The starting design is an antibody Fv modelled against a CARD domain-containing protein from Percomorphaceae, a large group of fishes. Its heavy chain lies across the target's later helices and C-terminal tail, while its light chain reaches the tail and the first helix.

Target sequence: MLLTVYSQFIDRVSEPVLKKLLDKLLEQHVINDQEMESVRSQQSRADKARDVIDTVRRKGSKASSLLIDALCEEDPCLFTELNLM

Starting design: VH: QVQLVQSGGEVKKPGASVKVSCKASGYTSSADILSWVRQAPGQGLEWMGWIIVKVGYTNYEQKFQGRVTMTTDTSTGTAYMELRSLTSDDTAVYYCARHLRRPGQVPTGGALGVWGQGTTVTVSS VL: DIQLTQSPDSLAVSLGERATINCKSSQSLFNSDYGKNYLAWYQQKPGQPPKLLIYWASTRLSGVPDRFSGSGSGTDFTLTISSLQAEDVAVYYCQQFMDGTMTFGGGTKVDIK

Here is the predicted structure of the unmutated complex.
């Protein structure tokens, strides 16, 4: 995922959508409980979104694809606006 | 291997509606997208719109906006395209086609990797 | 609204010779977010649905013979069949998908001379 798309995700993802993304990532074993709590400990929505992106990037392209799939389900409008099709 | 199986051909009168079905042999991702494409006799390919199957989110080509409705029934794995207010210009083969996705890679840019067999719709007086 | 113009409309090529099909877009098909040209090529034989050959302008789908190659960027794209075979007689279409909308070129019919 290019840097430009990262920036747009961080700027535009809502906190309710972000919470749903986290739940899906945990369910699919993309993140563990420790990583979930790290994201939840962030003070701002943008910092939480950045932590999610950074965590998913560290885990490789399959993890990134699972985040993209989750975004498509939870916010299809943002998914299409980020040209993730 | 994913296959797309469409409903059988139909003959319609002007002013009627048609609803074509497209059943997939499985969805592997919540980001699965189907496009509907038609082809009039002896003519080229015309895109009608796409639908994100799992959530029912659509985008229609402007020509068809207001006349087309695309839906899905995720319990049966079936997508539908309904075209209303038919005229003879709507006589065509209607295809559903699945967008190609490459997990772990950038988007394919709308490449249509799997196509249904087509459904012939004939609109005549 | 992005228009794709294919040329020629039809082409007759001797068996084993090179076939060249052009597709010109009214706007750039380069997606700067992902660094790819959103141009695909399809083959369609009579009575059959189209089959995807190439996406990202130059990437062959698995199982497509090496004699098919795509090239170009921005607005000008080419499909080349390096050594035409009898089974390659078909209509070929280019396709774009920018900003969530899709259009096809008008098609190029390829026949054996």
């Amino acid at each position: 995922m290019l840097l430009t798309v990262y920036s747009q995700f961080i700027d535009r993802v809502s906190e309710p959508v972000l919470k749903k993304l986290l739940d899906k990532l945990l369910e699919q074993h993309v993140i563990n409980d420790q990583e979930m709590e790290s994201v939840r400990s962030q003070q701002s929505r943008a910092d939480k979104a950045r932590d999610v992106i950074d965590t998913v990037r560290r885990k490789g392209s399959k993890a990134s694809s699972l985040l993209i799939d989750a975004l498509c389900e939870e916010d299809p409008c943002l998914f299409t606006e980020l040209n993730l099709m | 291997q994913v296959q797309l199986v469409q409903s059988g051909g139909e003959v319609k009168k002007p002013g009627a509606s048609v609803k074509v079905s497209c059943k997939a042999s499985g969805y592997t991702s919540s980001a699965d997208i189907l496009s509907w494409v038609r082809q009039a006799p002896g003519q080229g390919l015309e895109w009608m719109g796409w639908i994100i199957v799992k959530v029912g989110y659509t985008n229609y080509e402007q020509k068809f906006q207001g006349r087309v409705t695309m839906t899905t029934d995720t319990s049966t794995g079936t997508a539908y395209m309904e075209l209303r207010s038919l005229t003879s210009d709507d006589t065509a083969v209607y295809y559903c086609a699945r967008h190609l996705r490459r997990p772990g890679q950038v988007p394919t840019g709308g490449a249509l990797g799997v196509w249904g067999q087509g459904t012939t719709v004939t609109v005549s007086s | 609204d992005i228009q794709l113009t294919q040329s020629p409309d039809s082409l007759a090529v001797s068996l084993g010779e090179r076939a060249t099909i052009n597709c010109k877009s009214s706007q750039s098909l380069f997606n700067s977010d992902y660094g790819k040209n959103y141009l695909a090529w399809y083959q369609q034989k009579p009575g059959q649905p189209p089959k995807l050959l190439i996406y990202w302008a130059s990437t062959r789908l698995s199982g497509v013979p090496d004699r098919f190659s795509g090239s170009g960027s921005g607005t000008d794209f080419t499909l080349t069949i390096s050594s035409l075979q009898a089974e390659d007689v078909a209509v070929y279409y280019c396709q774009q998908f920018m900003d969530g909308t899709m259009t096809f070129g008008g098609g190029t019919k390829v026949d054996i001379k």

The structures and binding outcomes here are computational estimates, and none has been measured. Antibody residues are marked heavy or light and numbered sequentially along each chain; all others belong to the target.

At the outset, heavy Ile52, Val55 and Tyr57 cover a patch formed by Cys72, Pro76, Cys77, Phe79 and Thr80. Heavy Lys54 and Arg101 form salt bridges with Glu73 and Asp69. The terminal Met85 sits among heavy Ile33, Trp50 and Pro107 and light Phe97.

What does heavy Gln105Gly + light Asn31Gln + light Asp33Asn + light Gly100Asn do? It is predicted to strengthen binding. The longer light Gln31 hydrogen-bonds to Asn83, previously just grazed, and light Asn33 adds hydrogen bonds to Gln8 and Asn83, plausibly because an amide can donate as well as accept. Light Asn100 reaches the Thr80 backbone, and the heavy Gly105 backbone bonds to Ser65. The changes share the credit, and this design becomes the current lead.

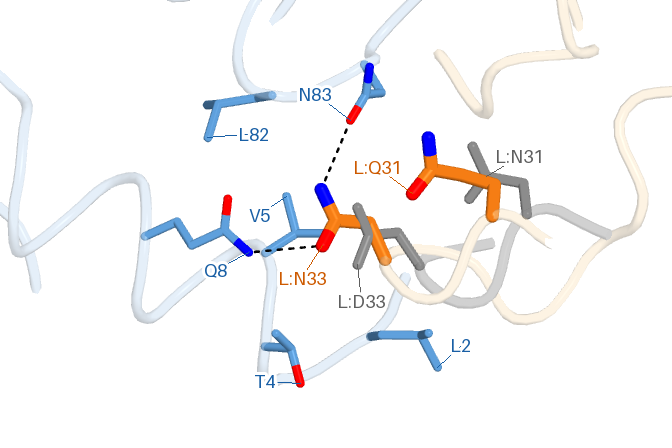
Light Asp33Asn and Asn31Gln near Gln8 and Asn83, with old side chains gray, new ones orange and target residues blue. Dashes in these pictures mark polar contacts in a single prediction; some don't hold up in repeat predictions, and the text doesn't count them.

How does heavy Ile33Thr + heavy Pro107Ala + light Asn33Asp + light Asn100Gly compare? It is inferior by the score. The smaller, more polar heavy Thr33 keeps Met85 but loses Phe79, while heavy Ala107 still meets the tail. The light reversions give up contacts with Val5, Asn83 and Thr80. The current lead stays.

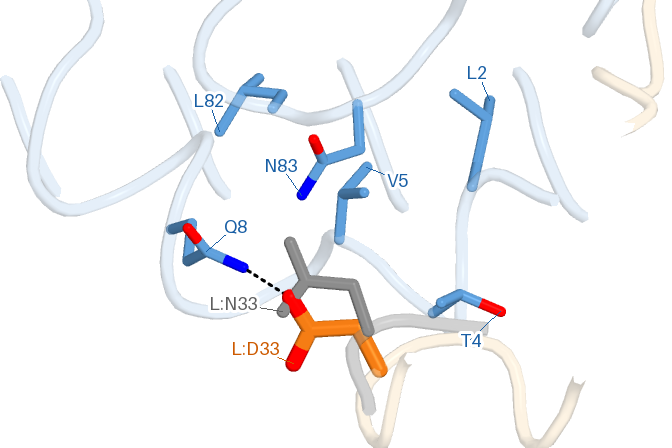
Light Asn33Asp near Val5, Gln8 and Asn83.

What about heavy Tyr57Phe + light Ser32Asn + light Phe97Ile? Predicted binding is about the same, so the changes are not kept. Heavy Phe57 covers Pro76 and Cys77 as tyrosine does, suggesting the hydroxyl is dispensable. Light Ile97 only brushes Met85, where phenylalanine packed, and light position 32 remains marginal beside Leu2.

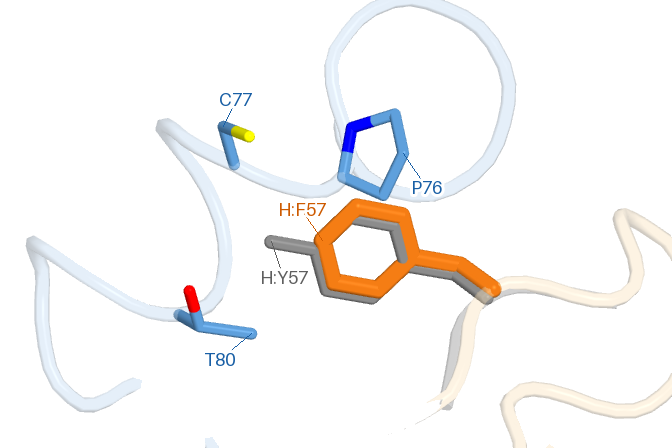
Heavy Tyr57Phe beside Pro76, Cys77 and Thr80.

Where does heavy His99Phe + heavy Pro103Glu + light Asn33Asp + light Asn100Gly land? It is roughly level by the score. The light reversions cost bonds to Gln8 and Thr80, and heavy Glu103 makes no lasting contact. However, heavy Phe99 settles against Met85 and heavy Arg102 pairs with Asp69, which may compensate.

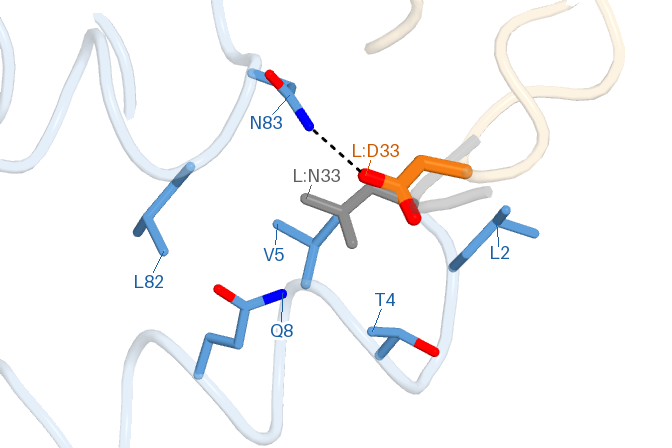
Light Asn33Asp in the vicinity of Gln8 and Asn83.

What follows from heavy Ile33Tyr + heavy Arg101Met + light Tyr34Val? The result is a large predicted loss, with a shifted pose. Uncharged heavy Met101 cannot keep the Asp69 salt bridge. Light Val34 touches Leu84 but abandons the ring's contacts with Met1, Val5 and Asn83. Bulky heavy Tyr33 bonds to Thr80 and leaves Phe79, which heavy Ile52 also loses.

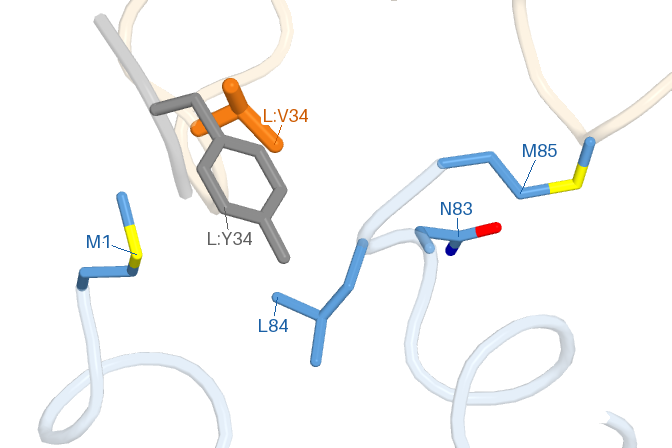
Light Tyr34Val near Met1, Asn83 and Leu84, with the old binder laid onto the new pose.

How does heavy Tyr57Val + heavy Arg102Lys + heavy Gly109Arg fare? It is predicted to weaken binding greatly. Heavy Val57 holds Pro76 but seems too short for Cys77, and heavy Lys102 just skims Ser65. Heavy Arg109 keeps its backbone bond to Met85 and packs against Asn83, but light Gln31 loses its bond to Asn83, perhaps through crowding.

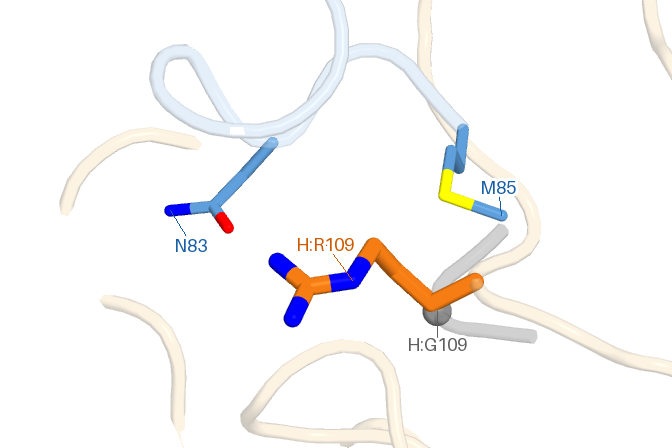
Heavy Gly109Arg beside Asn83 and Met85.

What comes of heavy Ser29Thr + heavy Val55Thr + heavy Arg101Lys + heavy Gly109Leu? A predicted loss. Heavy Lys101 preserves the Asp69 salt bridge, and heavy Thr29 gives up only a faint touch there. Heavy Thr55, with a hydroxyl replacing a methyl, lets go of nonpolar Pro76. As heavy Leu109 moves against Asn83, light Gln31 again loses its hydrogen bond.

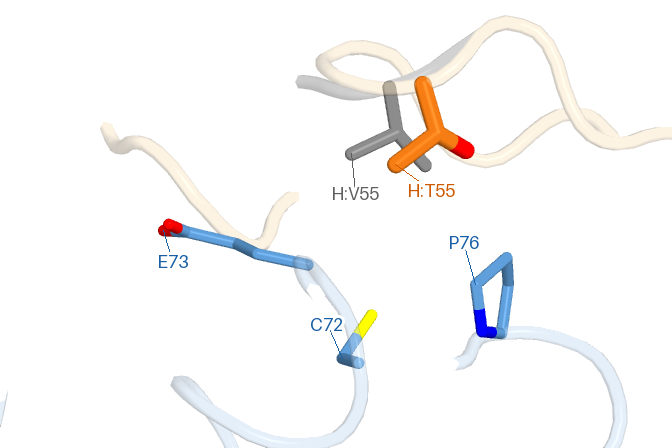
Heavy Val55Thr near Cys72, Glu73 and Pro76.

And heavy Tyr57Ile + heavy Pro107Leu + light Gly35Trp? This design is far inferior by the score. Heavy Ile57, like valine, misses Cys77. Heavy Leu107 retains Leu84 and Met85, while light Trp35 finds no stable partner. These modest contact differences do not explain so large a drop, though replacing proline and glycine could disturb the loops.

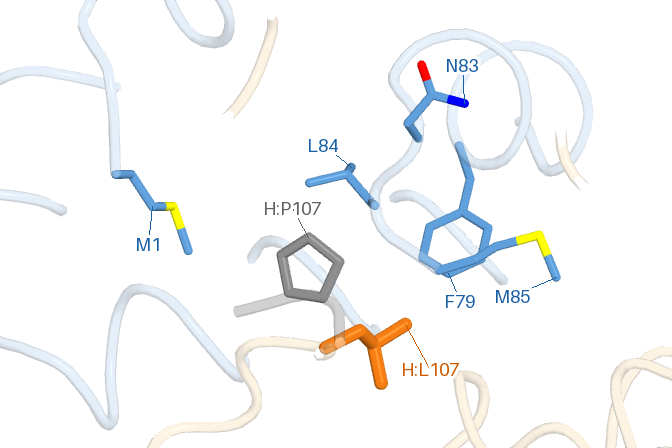
Heavy Pro107Leu beside Leu84 and Met85.

What is the effect of heavy Tyr57Trp + heavy Arg101His + heavy Gly105Val + light Gly35Tyr? Predicted binding hardly moves. Heavy Trp57 spans both Pro76 and Cys77, as the other aromatic rings do, and heavy His101 trades the Asp69 salt bridge for a hydrogen bond. Heavy Val105 exchanges the Ser65 bond for packing against Ser61, Ser64 and Ile68, and light Tyr35 reaches Leu2. Light Asn33 loses its bonds to Gln8 and Asn83, possibly cancelling those additions.

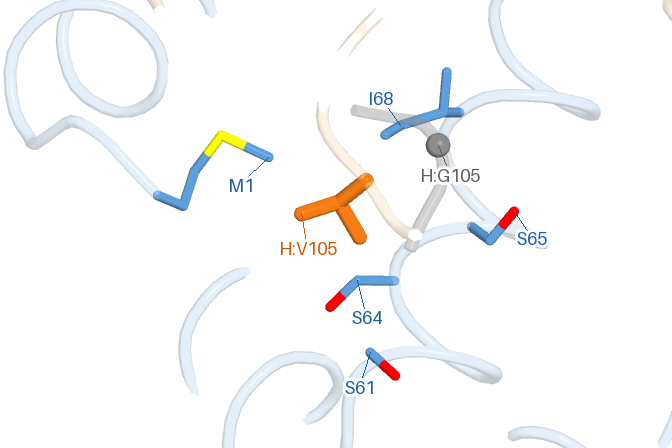
Heavy Gly105Val near Ser61, Ser64, Ser65 and Ile68.

How does heavy Ser30Gly + heavy Arg101Lys + heavy Pro107Gly + light Tyr34Phe perform? It ties with the current lead by the score. Heavy Gly30 drops only glancing contacts, heavy Lys101 still pairs with Asp69, and heavy Gly107 loosens its hold on Leu84 and Met85. Without a hydroxyl, light Phe34 loses the Leu82 backbone bond, and its ring rests on Asn83 and Leu84. New bonds from heavy Arg102 to Ser65 may offset the losses.

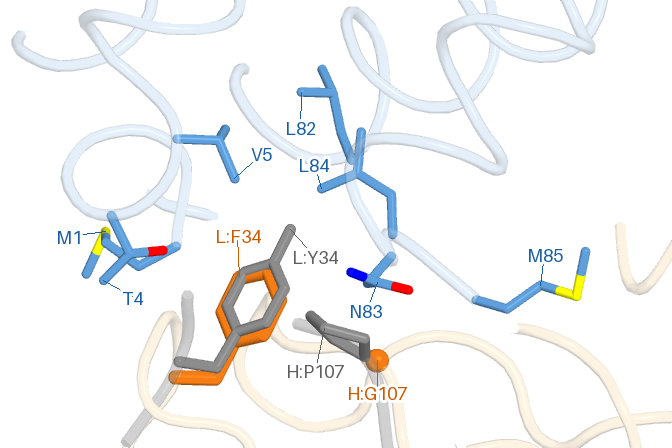
Light Tyr34Phe and heavy Pro107Gly around Leu82, Asn83, Leu84 and Met85.

What happens with heavy Ile33His + heavy Gly105Ala + light Asn33Gly + light Tyr34Lys? Binding is predicted to weaken sharply. Heavy His33 still meets Phe79 and Met85, though it is more polar, and heavy Ala105 loses the Ser65 bond. Light Gly33 and Lys34 give up Val5, Gln8, Leu82 and Asn83, and light Gln31 also leaves Asn83. That loop's retreat is a likely contributor.

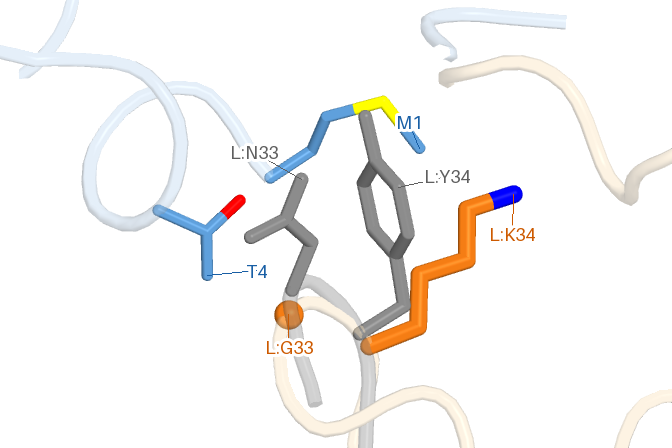
Light Tyr34Lys and Asn33Gly near Met1 and Thr4, with the old binder laid onto the new pose.

Where does heavy Ile33Thr + heavy Val55Ala + heavy Gly109Arg + light Tyr38Ser leave things? It gives a large predicted loss. Smaller side chains thin the interface: heavy Thr33 loses Phe79, heavy Ala55 loses Glu73, and light Ser38 no longer grazes Asn83. Heavy Arg109 bonds to Asn83, but the backbone bond that glycine made to Met85 disappears.

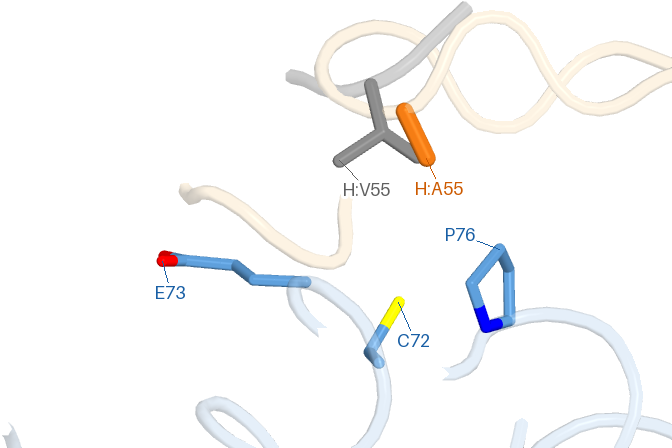
Heavy Val55Ala near Cys72, Glu73 and Pro76.

What does heavy Ile52Leu + heavy Arg102Gln + light Asn33Gly bring? No appreciable change is predicted. Heavy Leu52, similarly sized and nonpolar, keeps Cys72 and Phe79, and neither residue at heavy position 102 holds the target. Light Gly33 sheds the Val5, Gln8 and Asn83 contacts, and heavy Arg101 switches from Asp69 to the Leu84 backbone, so those interactions look negotiable.

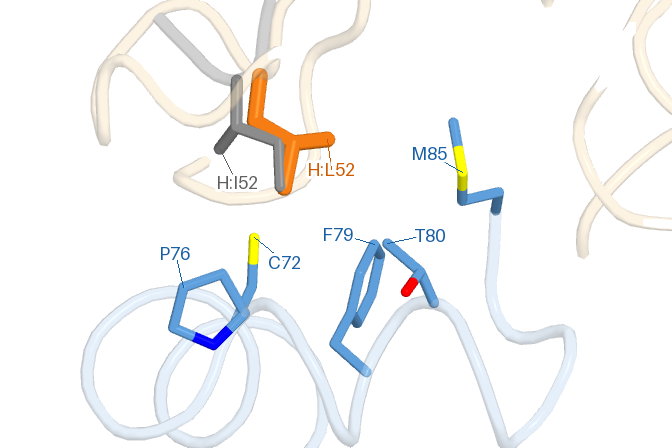
Heavy Ile52Leu beside Cys72 and Phe79.

How about heavy Ser30Met + heavy Tyr57Lys + light Asn33Ser? It is much inferior by the score, and the modelled antibody finds no reliable placement, so new contacts cannot be read. Putting a flexible, charged lysine where a ring covered Pro76 and Cys77 is one possible cause, but the other changes cannot be excluded.

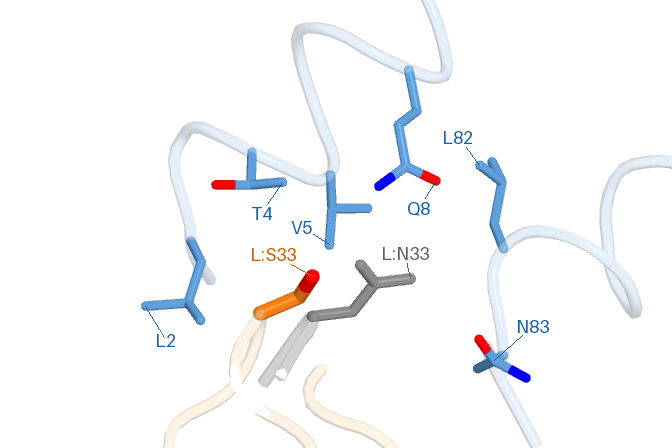
Light Asn33Ser near Val5, Gln8 and Asn83, with the variant laid onto the earlier design's pose.

What results from heavy Ala31Gly + heavy Gly104Ala + heavy Gly109Ser? These changes are predicted to weaken binding substantially. Heavy Gly31 lacks the methyl that touched Asp69 and Cys72. Heavy Ala104 packs against Ser65 instead of bonding to it, and heavy Ser109 loses the Met85 backbone bond. Heavy Thr108 picks up tail contacts while the Asp69 salt bridge goes, suggesting that the loop rearranges without its glycines.

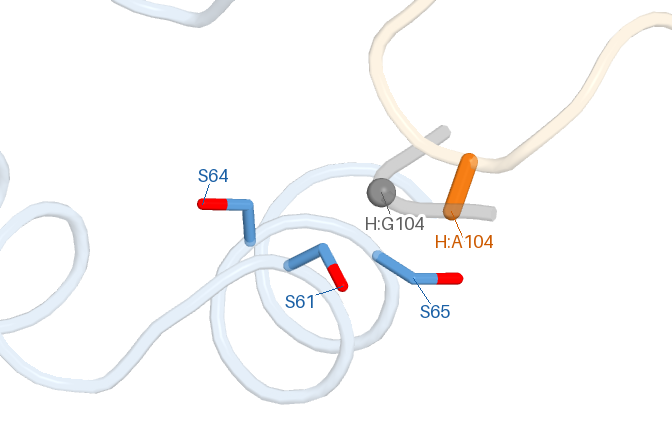
Heavy Gly104Ala near Ser61, Ser64 and Ser65.

How does heavy Tyr57Phe + heavy Gly104Arg + heavy Gly105Lys measure up? It is a predicted loss. Heavy Phe57 again keeps Pro76 and Cys77, so suspicion falls on the long, charged replacements for glycine. Both lose their backbone bonds to Ser65, with only heavy Lys105 finding a partner, Ser61. Light Asn33 also loses its bonds to Gln8 and Asn83.

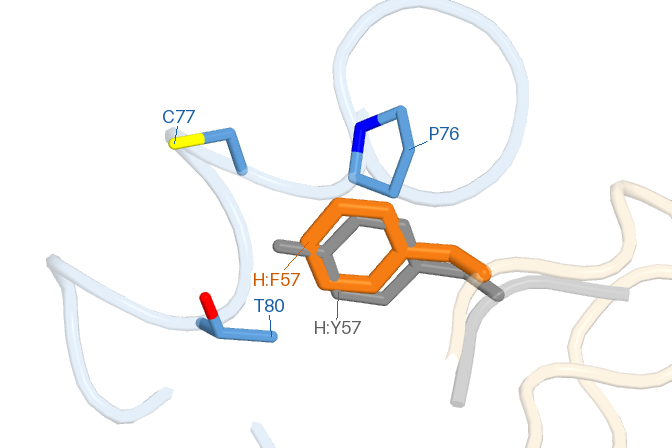
Heavy Tyr57Phe alongside Pro76, Cys77 and Thr80.

What does heavy Ser30Ala + heavy Thr108Gly + light Tyr34Phe do? It is predicted to strengthen binding and becomes the current lead. Heavy Ala30 packs against Asp69, which serine only grazed, and heavy Gly108 gives up a faint Met85 contact, perhaps freeing its loop. Light Phe34 keeps Val5 and Asn83, while light Asn33 takes over the Leu82 backbone bond in place of its bond to Asn83. Heavy Arg101 bonds to the Leu84 backbone, and the heavy glycines' bonds to Ser65 vanish. No single change can claim the gain.

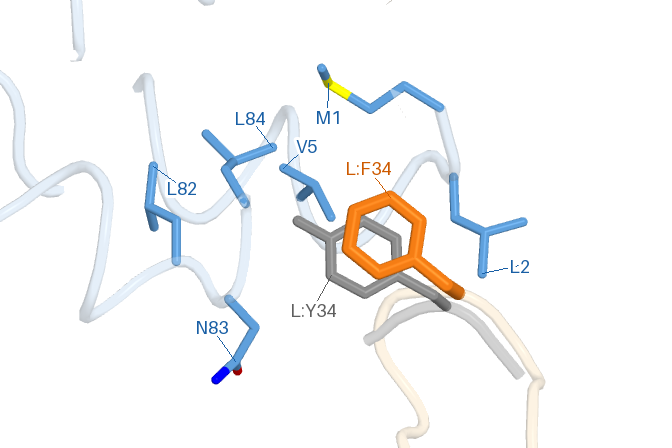
Light Tyr34Phe near Val5, Leu82 and Asn83.

That design is the best overall, far superior to the start by the score, with a confidently modelled interface. It carries heavy Ser30Ala + Gln105Gly + Thr108Gly and light Asn31Gln + Asp33Asn + Tyr34Phe + Gly100Asn.

Final design: VH: QVQLVQSGGEVKKPGASVKVSCKASGYTSAADILSWVRQAPGQGLEWMGWIIVKVGYTNYEQKFQGRVTMTTDTSTGTAYMELRSLTSDDTAVYYCARHLRRPGGVPGGGALGVWGQGTTVTVSS VL: DIQLTQSPDSLAVSLGERATINCKSSQSLFQSNFGKNYLAWYQQKPGQPPKLLIYWASTRLSGVPDRFSGSGSGTDFTLTISSLQAEDVAVYYCQQFMDNTMTFGGGTKVDIK

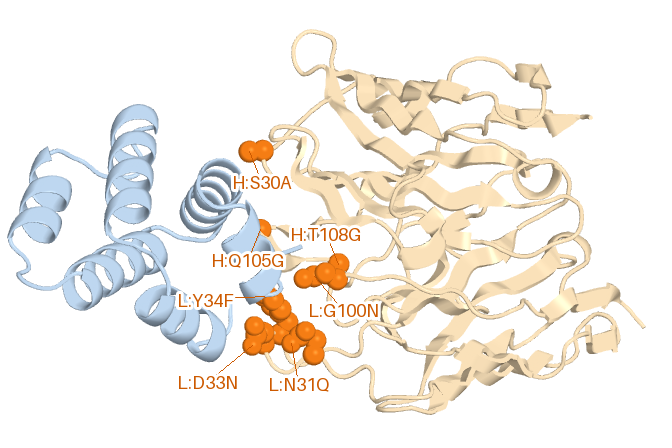
The whole final complex, with the target pale blue, the binder pale orange and side chains that differ from the start as orange spheres.

So what does this target want? Because changes always came in groups, preferences at single positions are inferences. The predictions favor nonpolar cover from Cys72 to Met85: a small side chain at heavy 31, isoleucine at heavy 33, isoleucine or leucine at heavy 52, valine at heavy 55 and an aromatic ring at heavy 57. Heavy Trp50 against Met85 and heavy Lys54 against Glu73 persist, though neither was varied.

Around Val5, Gln8 and the tail, the predictions favor a ring at light 34 and neutral amides at light 31, 33 and 100, which can hydrogen-bond to side chains and exposed backbone. Heavy 101 appears to suit a hydrogen-bond donor, but its Asp69 salt bridge seems optional, as do the bonds to Ser65.

The predictions argue against removing the ring at heavy 57 or light 34, replacing heavy Ile33 or Val55 with smaller or more polar residues, and adding side chains at heavy Gly104 or Gly109. Every design that did any of these was inferior by the score.